Reading the mutants of a nanobody against a bacterial DUF4397 protein

The starting design is a 122-residue nanobody, modelled against a bacterial DUF4397 domain-containing protein. Every structure here is computed, and each effect on binding is a prediction from the modelled interface, with nothing measured.

Target: MTITQIKVTKADNELFLIASTARGSSELLHYKSGGNKPVDVTIYPSVILAPGTYSLTMVGVNWGGPSAYEVIVTEDDTDTPYSGGSSSGSVGVDWTQTISINI

Starting nanobody: QVQLVETGGGLVQAGGSLRLSCAASGNIFGAIIQGWYRQAPGKQRELVAAILVFGRPAYADSVQGRFTISRDNAKNAVYLQMNSLTPEDTAVYFCNALMPGPFDDDKAYEYWGQGTQVTVSS

Predicted complex (target, then binder):
Amino acid sequence: MTITQIKVTKADNELFLIASTARGSSELLHYKSGGNKPVDVTIYPSVILAPGTYSLTMVGVNWGGPSAYEVIVTEDDTDTPYSGGSSSGSVGVDWTQTISINI
Amino acid sequence: QVQLVETGGGLVQAGGSLRLSCAASGNIFGAIIQGWYRQAPGKQRELVAAILVFGRPAYADSVQGRFTISRDNAKNAVYLQMNSLTPEDTAVYFCNALMPGPFDDDKAYEYWGQGTQVTVSS
Repeated sequence: MTITQIKVTKADNELFLIASTARGSSELLHYKSGGNKPVDVTIYPSVILAPGTYSLTMVGVNWGGPSAYEVIVTEDDTDTPYSGGSSSGSVGVDWTQTISINI
Repeated sequence: QVQLVETGGGLVQAGGSLRLSCAASGNIFGAIIQGWYRQAPGKQRELVAAILVFGRPAYADSVQGRFTISRDNAKNAVYLQMNSLTPEDTAVYFCNALMPGPFDDDKAYEYWGQGTQVTVSS
């Protein structure tokens, strides 16, 4: 799937977006929520990444309380949401999602 | 297969410093994120510090400014420098690595060390 846009709408508390190949990885986004404001971050991966196939890994980190993450990936004008989180309040990585993307 | 081994724990007086080391054996190349967790008596294990391959480190608020995570790729090792220690830092410290899954797998895989005890006396 050829990706045109990645939008983050939830990142409570911290979210990493990482693009990887067999030869290495690149950070697309490192976002830490500042509190009670809505998250509205958009990135255009083709500005950052050369054409090719990548593994996109989404990592959510919770520092306390409930967590929530939402990443919307746009392919050919079709939006696919990826979401996660927990009500448990465990401190650490509590969400991972990996997908294959083309740029 | 990845194995992680922590060293550098011990007994230290309040205000002191320790440096923890986490050596990896096996193929750790491509790790997404590496980190240090701790578990104090009667508490849940919690993330203390995390580091990406080329990204910024992240820290729990309780250790910000006192602890520094670093990575030495040539030695296949991650370190936690702990300064200005207090008795509240007493815990078993575990290193952790998150590895990517195979293509078409929606998971990442965690690897844990056995832990090293840090005891801070008043």

Numbering runs sequentially along each chain, without an antibody scheme. The nanobody lies across the target's strands. Its framework residues Tyr37, Glu46, Leu47 and Ala60 meet the target's Trp63 and Val91 to Val93, with Tyr37 and Leu47 hydrogen bonding to target backbone. Among its binding loops, CDR1 reaches the target's Phe16, Ile18 and Thr57, CDR2 reaches Phe16, Ile18 and His30, and CDR3 reaches Val59 and Thr96. All mutations are in the nanobody, and each mutant is compared with the parent sequence, meaning the best design so far.

Is there any binding benefit from leucine in place of Val53 and asparagine in place of Asp106?

Prediction: Yes, a computed benefit. Val53 in CDR2 has no steady partner, whereas the longer leucine reaches the target's Ile18, Ser25 and Ser26, plausibly burying more surface. In CDR3, Asp106 only grazes the target, while the uncharged asparagine rests against its Ser100. Either mutation could be responsible, and both enter the parent sequence.

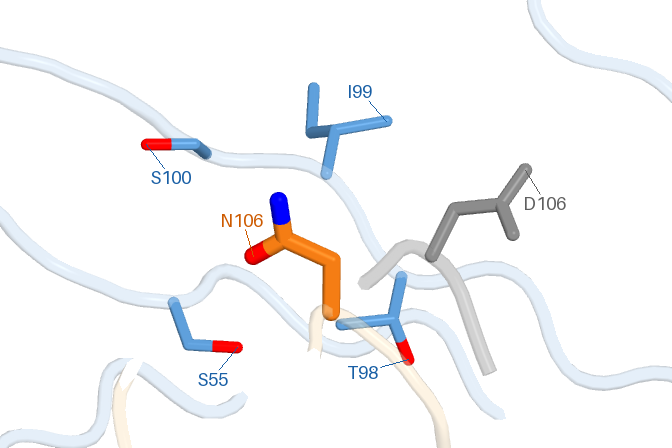
Asparagine in place of Asp106 near the target's Thr98, Ile99 and Ser100, with the old binder overlaid on the new pose, the old side chain gray, the new one orange and target residues blue. These views use one predicted model apiece and draw its polar contacts as dashes; the text goes by what most predictions agree on, which may be fewer bonds.

Should the mutant with isoleucine in place of both Arg56 and Ala58 bind worse than the parent sequence?

Prediction: No, it should bind better. CDR2 position 56 gives up its contact with the target's His30. Position 58 stays against the target's Trp63, where isoleucine offers the aromatic ring more nonpolar surface than alanine does. That may explain the gain, though removing the arginine could also matter. Both mutations are carried forward.

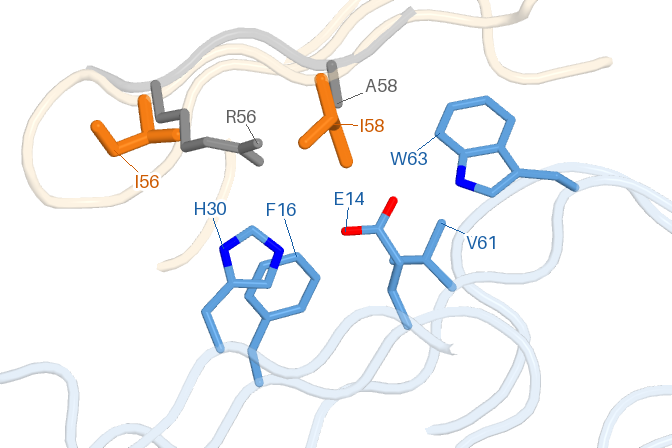
Isoleucine in place of Arg56 and Ala58, with the target's Phe16, His30 and Trp63.

Do isoleucine in place of Leu52 and alanine in place of Gly101 leave binding unchanged?

Prediction: Yes, essentially unchanged. Leu52 in CDR2 touches the target's Phe16 and His30, and isoleucine keeps only Phe16. Ala101 in CDR3 adds just a glancing approach to the target's Ser55 and Thr98. Retaining an aliphatic group against Phe16 may be enough. The parent sequence stays.

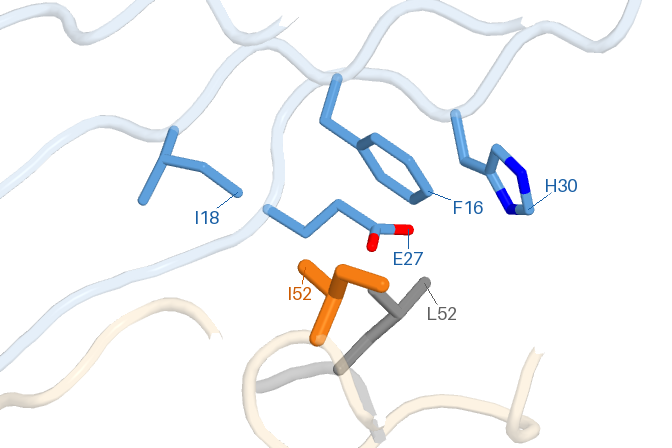
Isoleucine in place of Leu52, with the target's Phe16, Ile18 and His30.

Does binding gain from leucine in place of Ile32 and asparagine in place of Ile58?

Prediction: No, the pair is a predicted liability and is dropped. Leu32 in CDR1 keeps isoleucine's contacts with the target's Ile18 and Thr57. Asn58 still meets the target's Trp63 and adds hydrogen bonds to its Glu14 and Lys32. Such exposed bonds compete with water and may not repay the loss of a hydrophobic side chain.

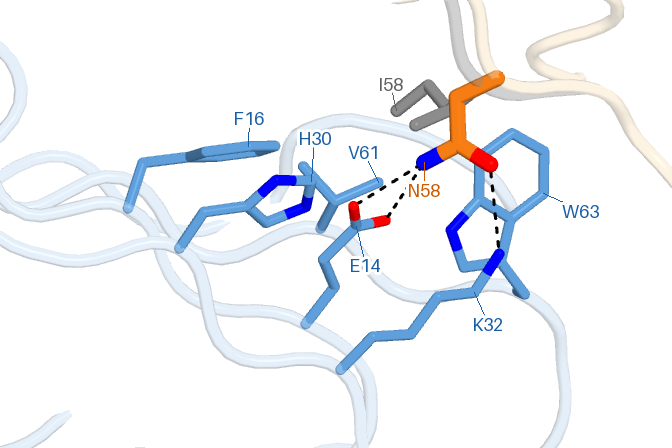
Asparagine in place of Ile58, with the target's Glu14, Lys32 and Trp63.

Would threonine in place of Phe54 and serine in place of Tyr59 weaken binding?

Prediction: No, the mutant is expected to bind better, and it becomes the parent sequence. Both CDR2 positions keep their partners: 54 lies against the target's Glu27, and 59 skims its Trp63. A small hydroxyl side chain may suit the acidic neighbour better than a phenyl ring, but the contacts do not explain the gain or assign it to either mutation.

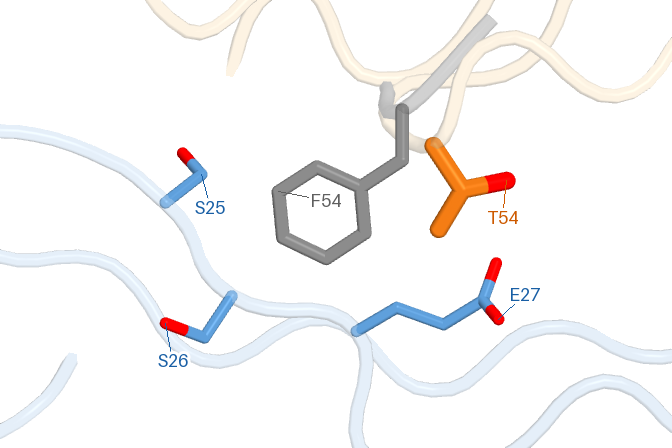
Threonine in place of Phe54, with the target's Ser25, Ser26 and Glu27.

Is binding the same with serine in place of Phe29 and threonine in place of Ala108?

Prediction: Yes, about the same in the model. CDR1 loses the phenylalanine's contact with the target's Arg23 and Gly24. In CDR3, threonine's hydroxyl turns a simple contact with the target's Thr96 into a hydrogen bond. The effects may cancel, or both may be small. Neither mutation is kept.

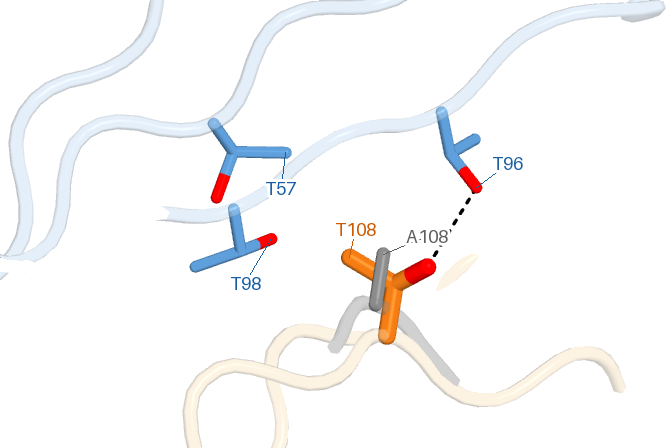
Threonine in place of Ala108, with the target's Thr57, Thr96 and Thr98.

Is there any benefit from serine in place of Phe29 together with isoleucine in place of Leu98?

Prediction: No benefit and no harm are expected, so the parent sequence stands. Position 29 again lets go of the target. Leu98 in CDR3 rests on the target's Val59 and Thr96, whereas isoleucine meets its Val93 as the nanobody shifts. Exchanging one hydrophobic partner for another seems tolerable here.

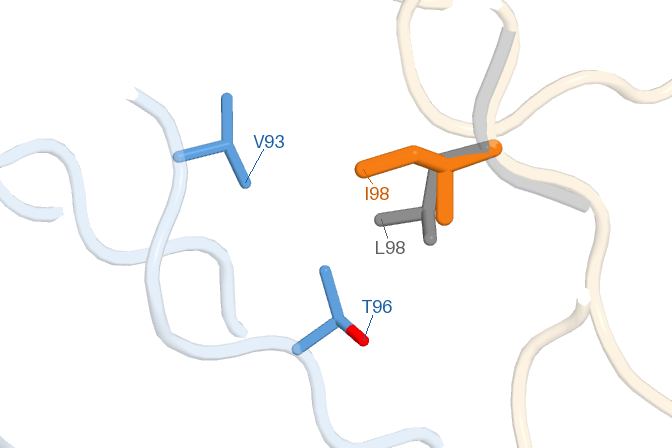
Isoleucine in place of Leu98 near the target's Val93 and Thr96, with the old binder overlaid on the new pose.

Should tyrosine in place of Leu52 and threonine in place of Lys107 make binding worse?

Prediction: Yes, worse than the parent sequence, which is retained. Tyr52 keeps the target's Phe16 and His30 and hydrogen bonds to its Glu14, but the nanobody's Leu53 loses the target's Ser26. Position 107 in CDR3 hardly reaches the target's Thr98 either way, so the bulky ring at 52 is the likelier cause.

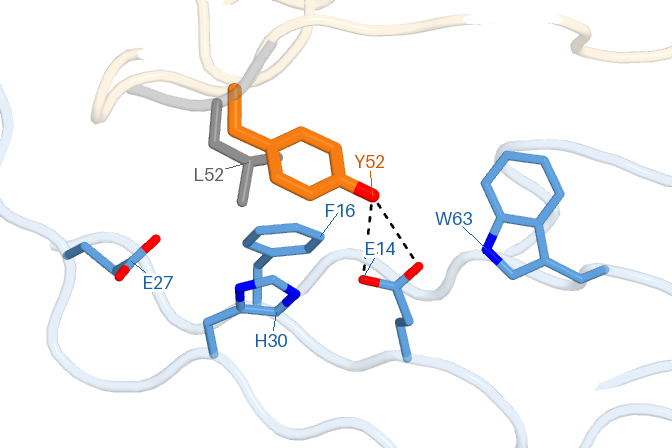
Tyrosine in place of Leu52, with the target's Glu14, Phe16 and His30.

Do tyrosine in place of Leu53 and asparagine in place of Ser59 leave binding as it is?

Prediction: No, computed binding falls sharply, and the mutant is discarded. Tyr53 abandons the target's Ile18, Ser25 and Ser26 to hydrogen bond with its Ser20 and Thr57. The pose moves, separating the nanobody's Ile32 from the target's Ile18 and Thr57, and framework Leu47 from the target's Val91. Position 59 still only skims the target's Trp63, so the tyrosine probably overfills leucine's space.

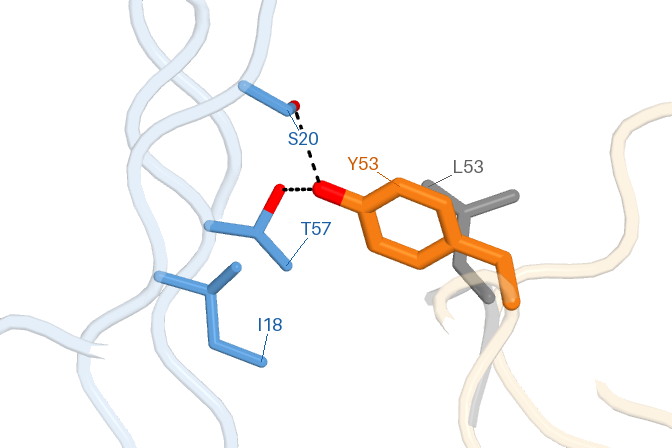
Tyrosine in place of Leu53 near the target's Ile18, Ser20 and Thr57, with the old binder overlaid on the new pose.

Does binding benefit from arginine in place of Ser59 and tyrosine in place of Phe103?

Prediction: The model shows neither benefit nor harm. Arg59 stays marginal beside the target's Trp63. Phe103 in CDR3 lies against the target's Thr21 and Ser55, while tyrosine only brushes Ser55, suggesting that this contact is dispensable. The parent sequence stays.

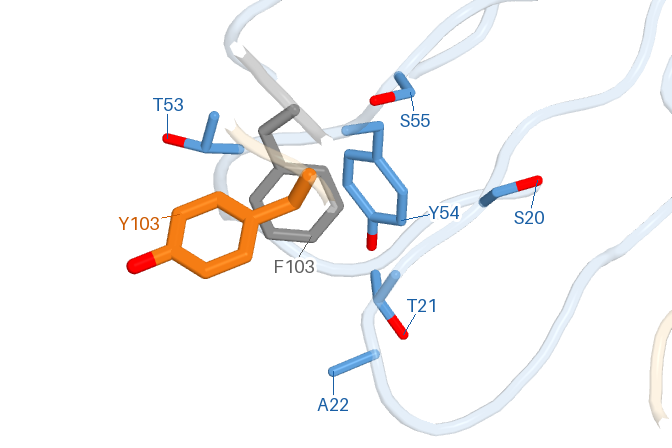
Tyrosine in place of Phe103, with the target's Thr21 and Ser55.

Would a mutant with proline in place of Ile58 and serine in place of Asn106 bind less well?

Prediction: Yes, it is expected to bind far worse and is dropped. It cannot be placed reliably on the target, so its contacts are unknown. In the parent sequence, Ile58 leans on the target's Trp63, while Asn106 now only grazes the target's Thr98 to Ser100. Proline restricts the backbone and lacks an amide hydrogen, so distortion of CDR2 is a plausible, unproven cause.

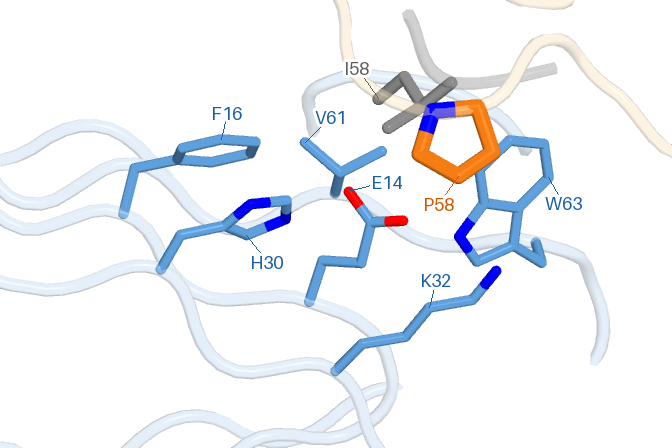
Proline in place of Ile58, with the target's Phe16, Val61 and Trp63.

Is binding unchanged by aspartate in place of Phe29 and histidine in place of Leu52?

Prediction: No, modelled binding goes down, and neither mutation is kept. Asp29 loses the target's Arg23 and Gly24. His52 trades the target's His30 for Ile18 and a hydrogen bond to Glu27, keeping Phe16, and the pose shifts. As with tyrosine, a polar ring may fit position 52 poorly, although the new charge at 29 could contribute.

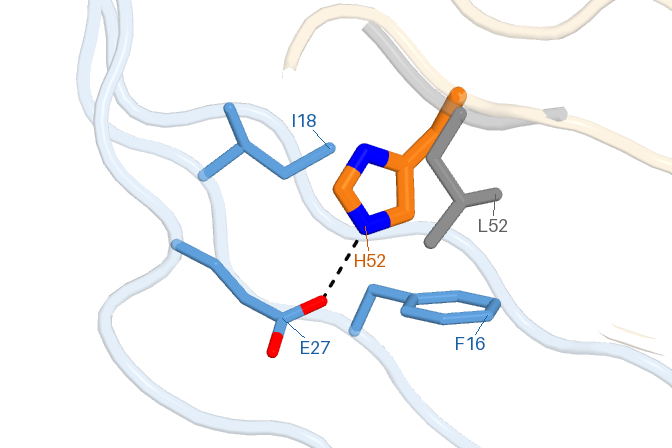
Histidine in place of Leu52 near the target's Phe16, Ile18 and Glu27, with the old binder overlaid on the new pose.

Is anything gained from leucine in place of Ile32 and glycine in place of Ser59?

Prediction: No gain and no loss are computed, so the parent sequence remains. Leu32 again keeps the target's Ile18 and Thr57, and Gly59 stays at the fringe of its Trp63. This tolerance points to Asn58 as the likelier problem in the earlier mutant containing Leu32.

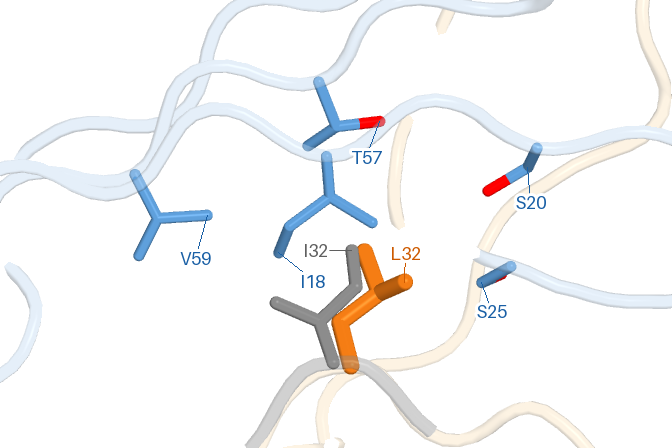
Leucine in place of Ile32, with the target's Ile18 and Thr57.

Should isoleucine in place of Leu98 and leucine in place of Phe103 lower binding?

Prediction: No, it should be about the same as the parent sequence, which stays. Ile98 again moves to the target's Val93, and Leu103 exchanges the target's Thr21 and Ser55 for Thr98. The pose shifts, and the new contacts apparently offset those lost.

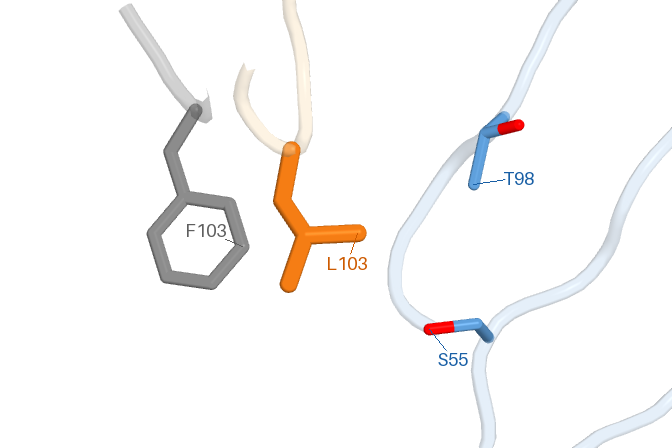
Leucine in place of Phe103 near the target's Ser55 and Thr98, with the old binder overlaid on the new pose.

Do glutamine in place of Phe29 and histidine in place of Leu53 leave binding unaffected?

Prediction: No, predicted binding drops, and the mutant is set aside. Gln29 has no steady partner. His53 keeps the target's Ile18 and hydrogen bonds to its Ser25, but loses Ser26 as the pose shifts. Since losing Phe29 is tolerated in the serine mutants, the polar ring at 53 is the stronger suspect.

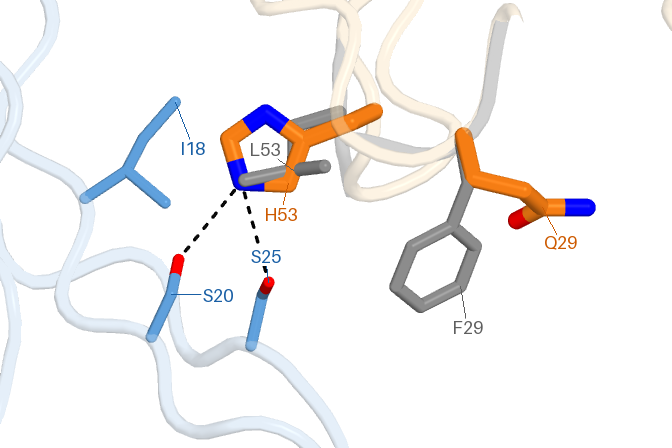
Histidine in place of Leu53 and glutamine in place of Phe29, with the target's Ile18, Ser20 and Ser25 and the old binder overlaid on the new pose.

Is there a benefit from leucine in place of Phe29 and serine in place of Pro102?

Prediction: No benefit is expected, and no harm. Leu29 fails to hold the target's Arg23 and Gly24. In CDR3, Pro102 hardly touches the target's Ser55, whereas serine forms a backbone hydrogen bond there, apparently for little net return. The parent sequence stands.

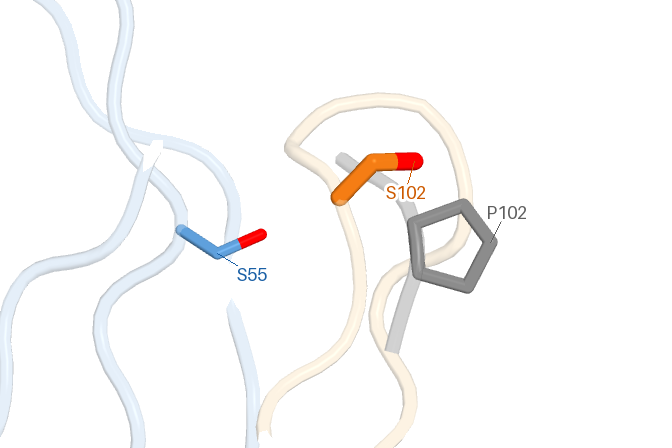
Serine in place of Pro102, with the target's Ser55.

The best design overall carries Leu53, Thr54, Ile56, Ile58, Ser59 and Asn106. It is predicted to bind far better than the starting design, with a confidently modelled interface.

Final nanobody: QVQLVETGGGLVQAGGSLRLSCAASGNIFGAIIQGWYRQAPGKQRELVAAILLTGIPISADSVQGRFTISRDNAKNAVYLQMNSLTPEDTAVYFCNALMPGPFDDNKAYEYWGQGTQVTVSS

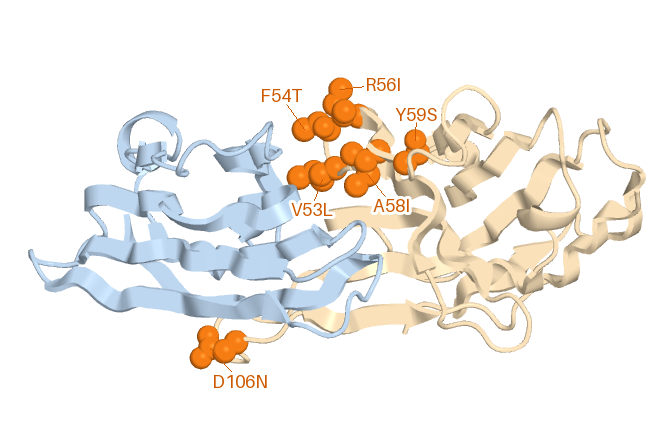
The whole final complex, with the target pale blue, the nanobody pale orange and side chains that differ from the start as orange spheres.

Because the mutations come in pairs, individual preferences remain inferences. The predictions favor aliphatic side chains at the heart of the interface: leucine or isoleucine at nanobody positions 32 and 52, facing the target's Ile18 and Phe16 respectively, leucine at 53 against its Ile18, Ser25 and Ser26, and isoleucine at 58 against its Trp63. Position 98 accepts leucine or isoleucine. The framework contacts around the target's Val91 to Val93 persist in the final design, though those nanobody residues are never mutated.

At the edges, the predictions favor Thr54 with Ser59, and the uncharged Ile56 and Asn106 each belong to an improving pair. Positions 29, 59 and 103 accept several side chains. The predictions argue against tyrosine or histidine at 52 and 53, asparagine or proline at 58, and trading a well-fitting hydrophobic side chain for a new hydrogen bond at those positions.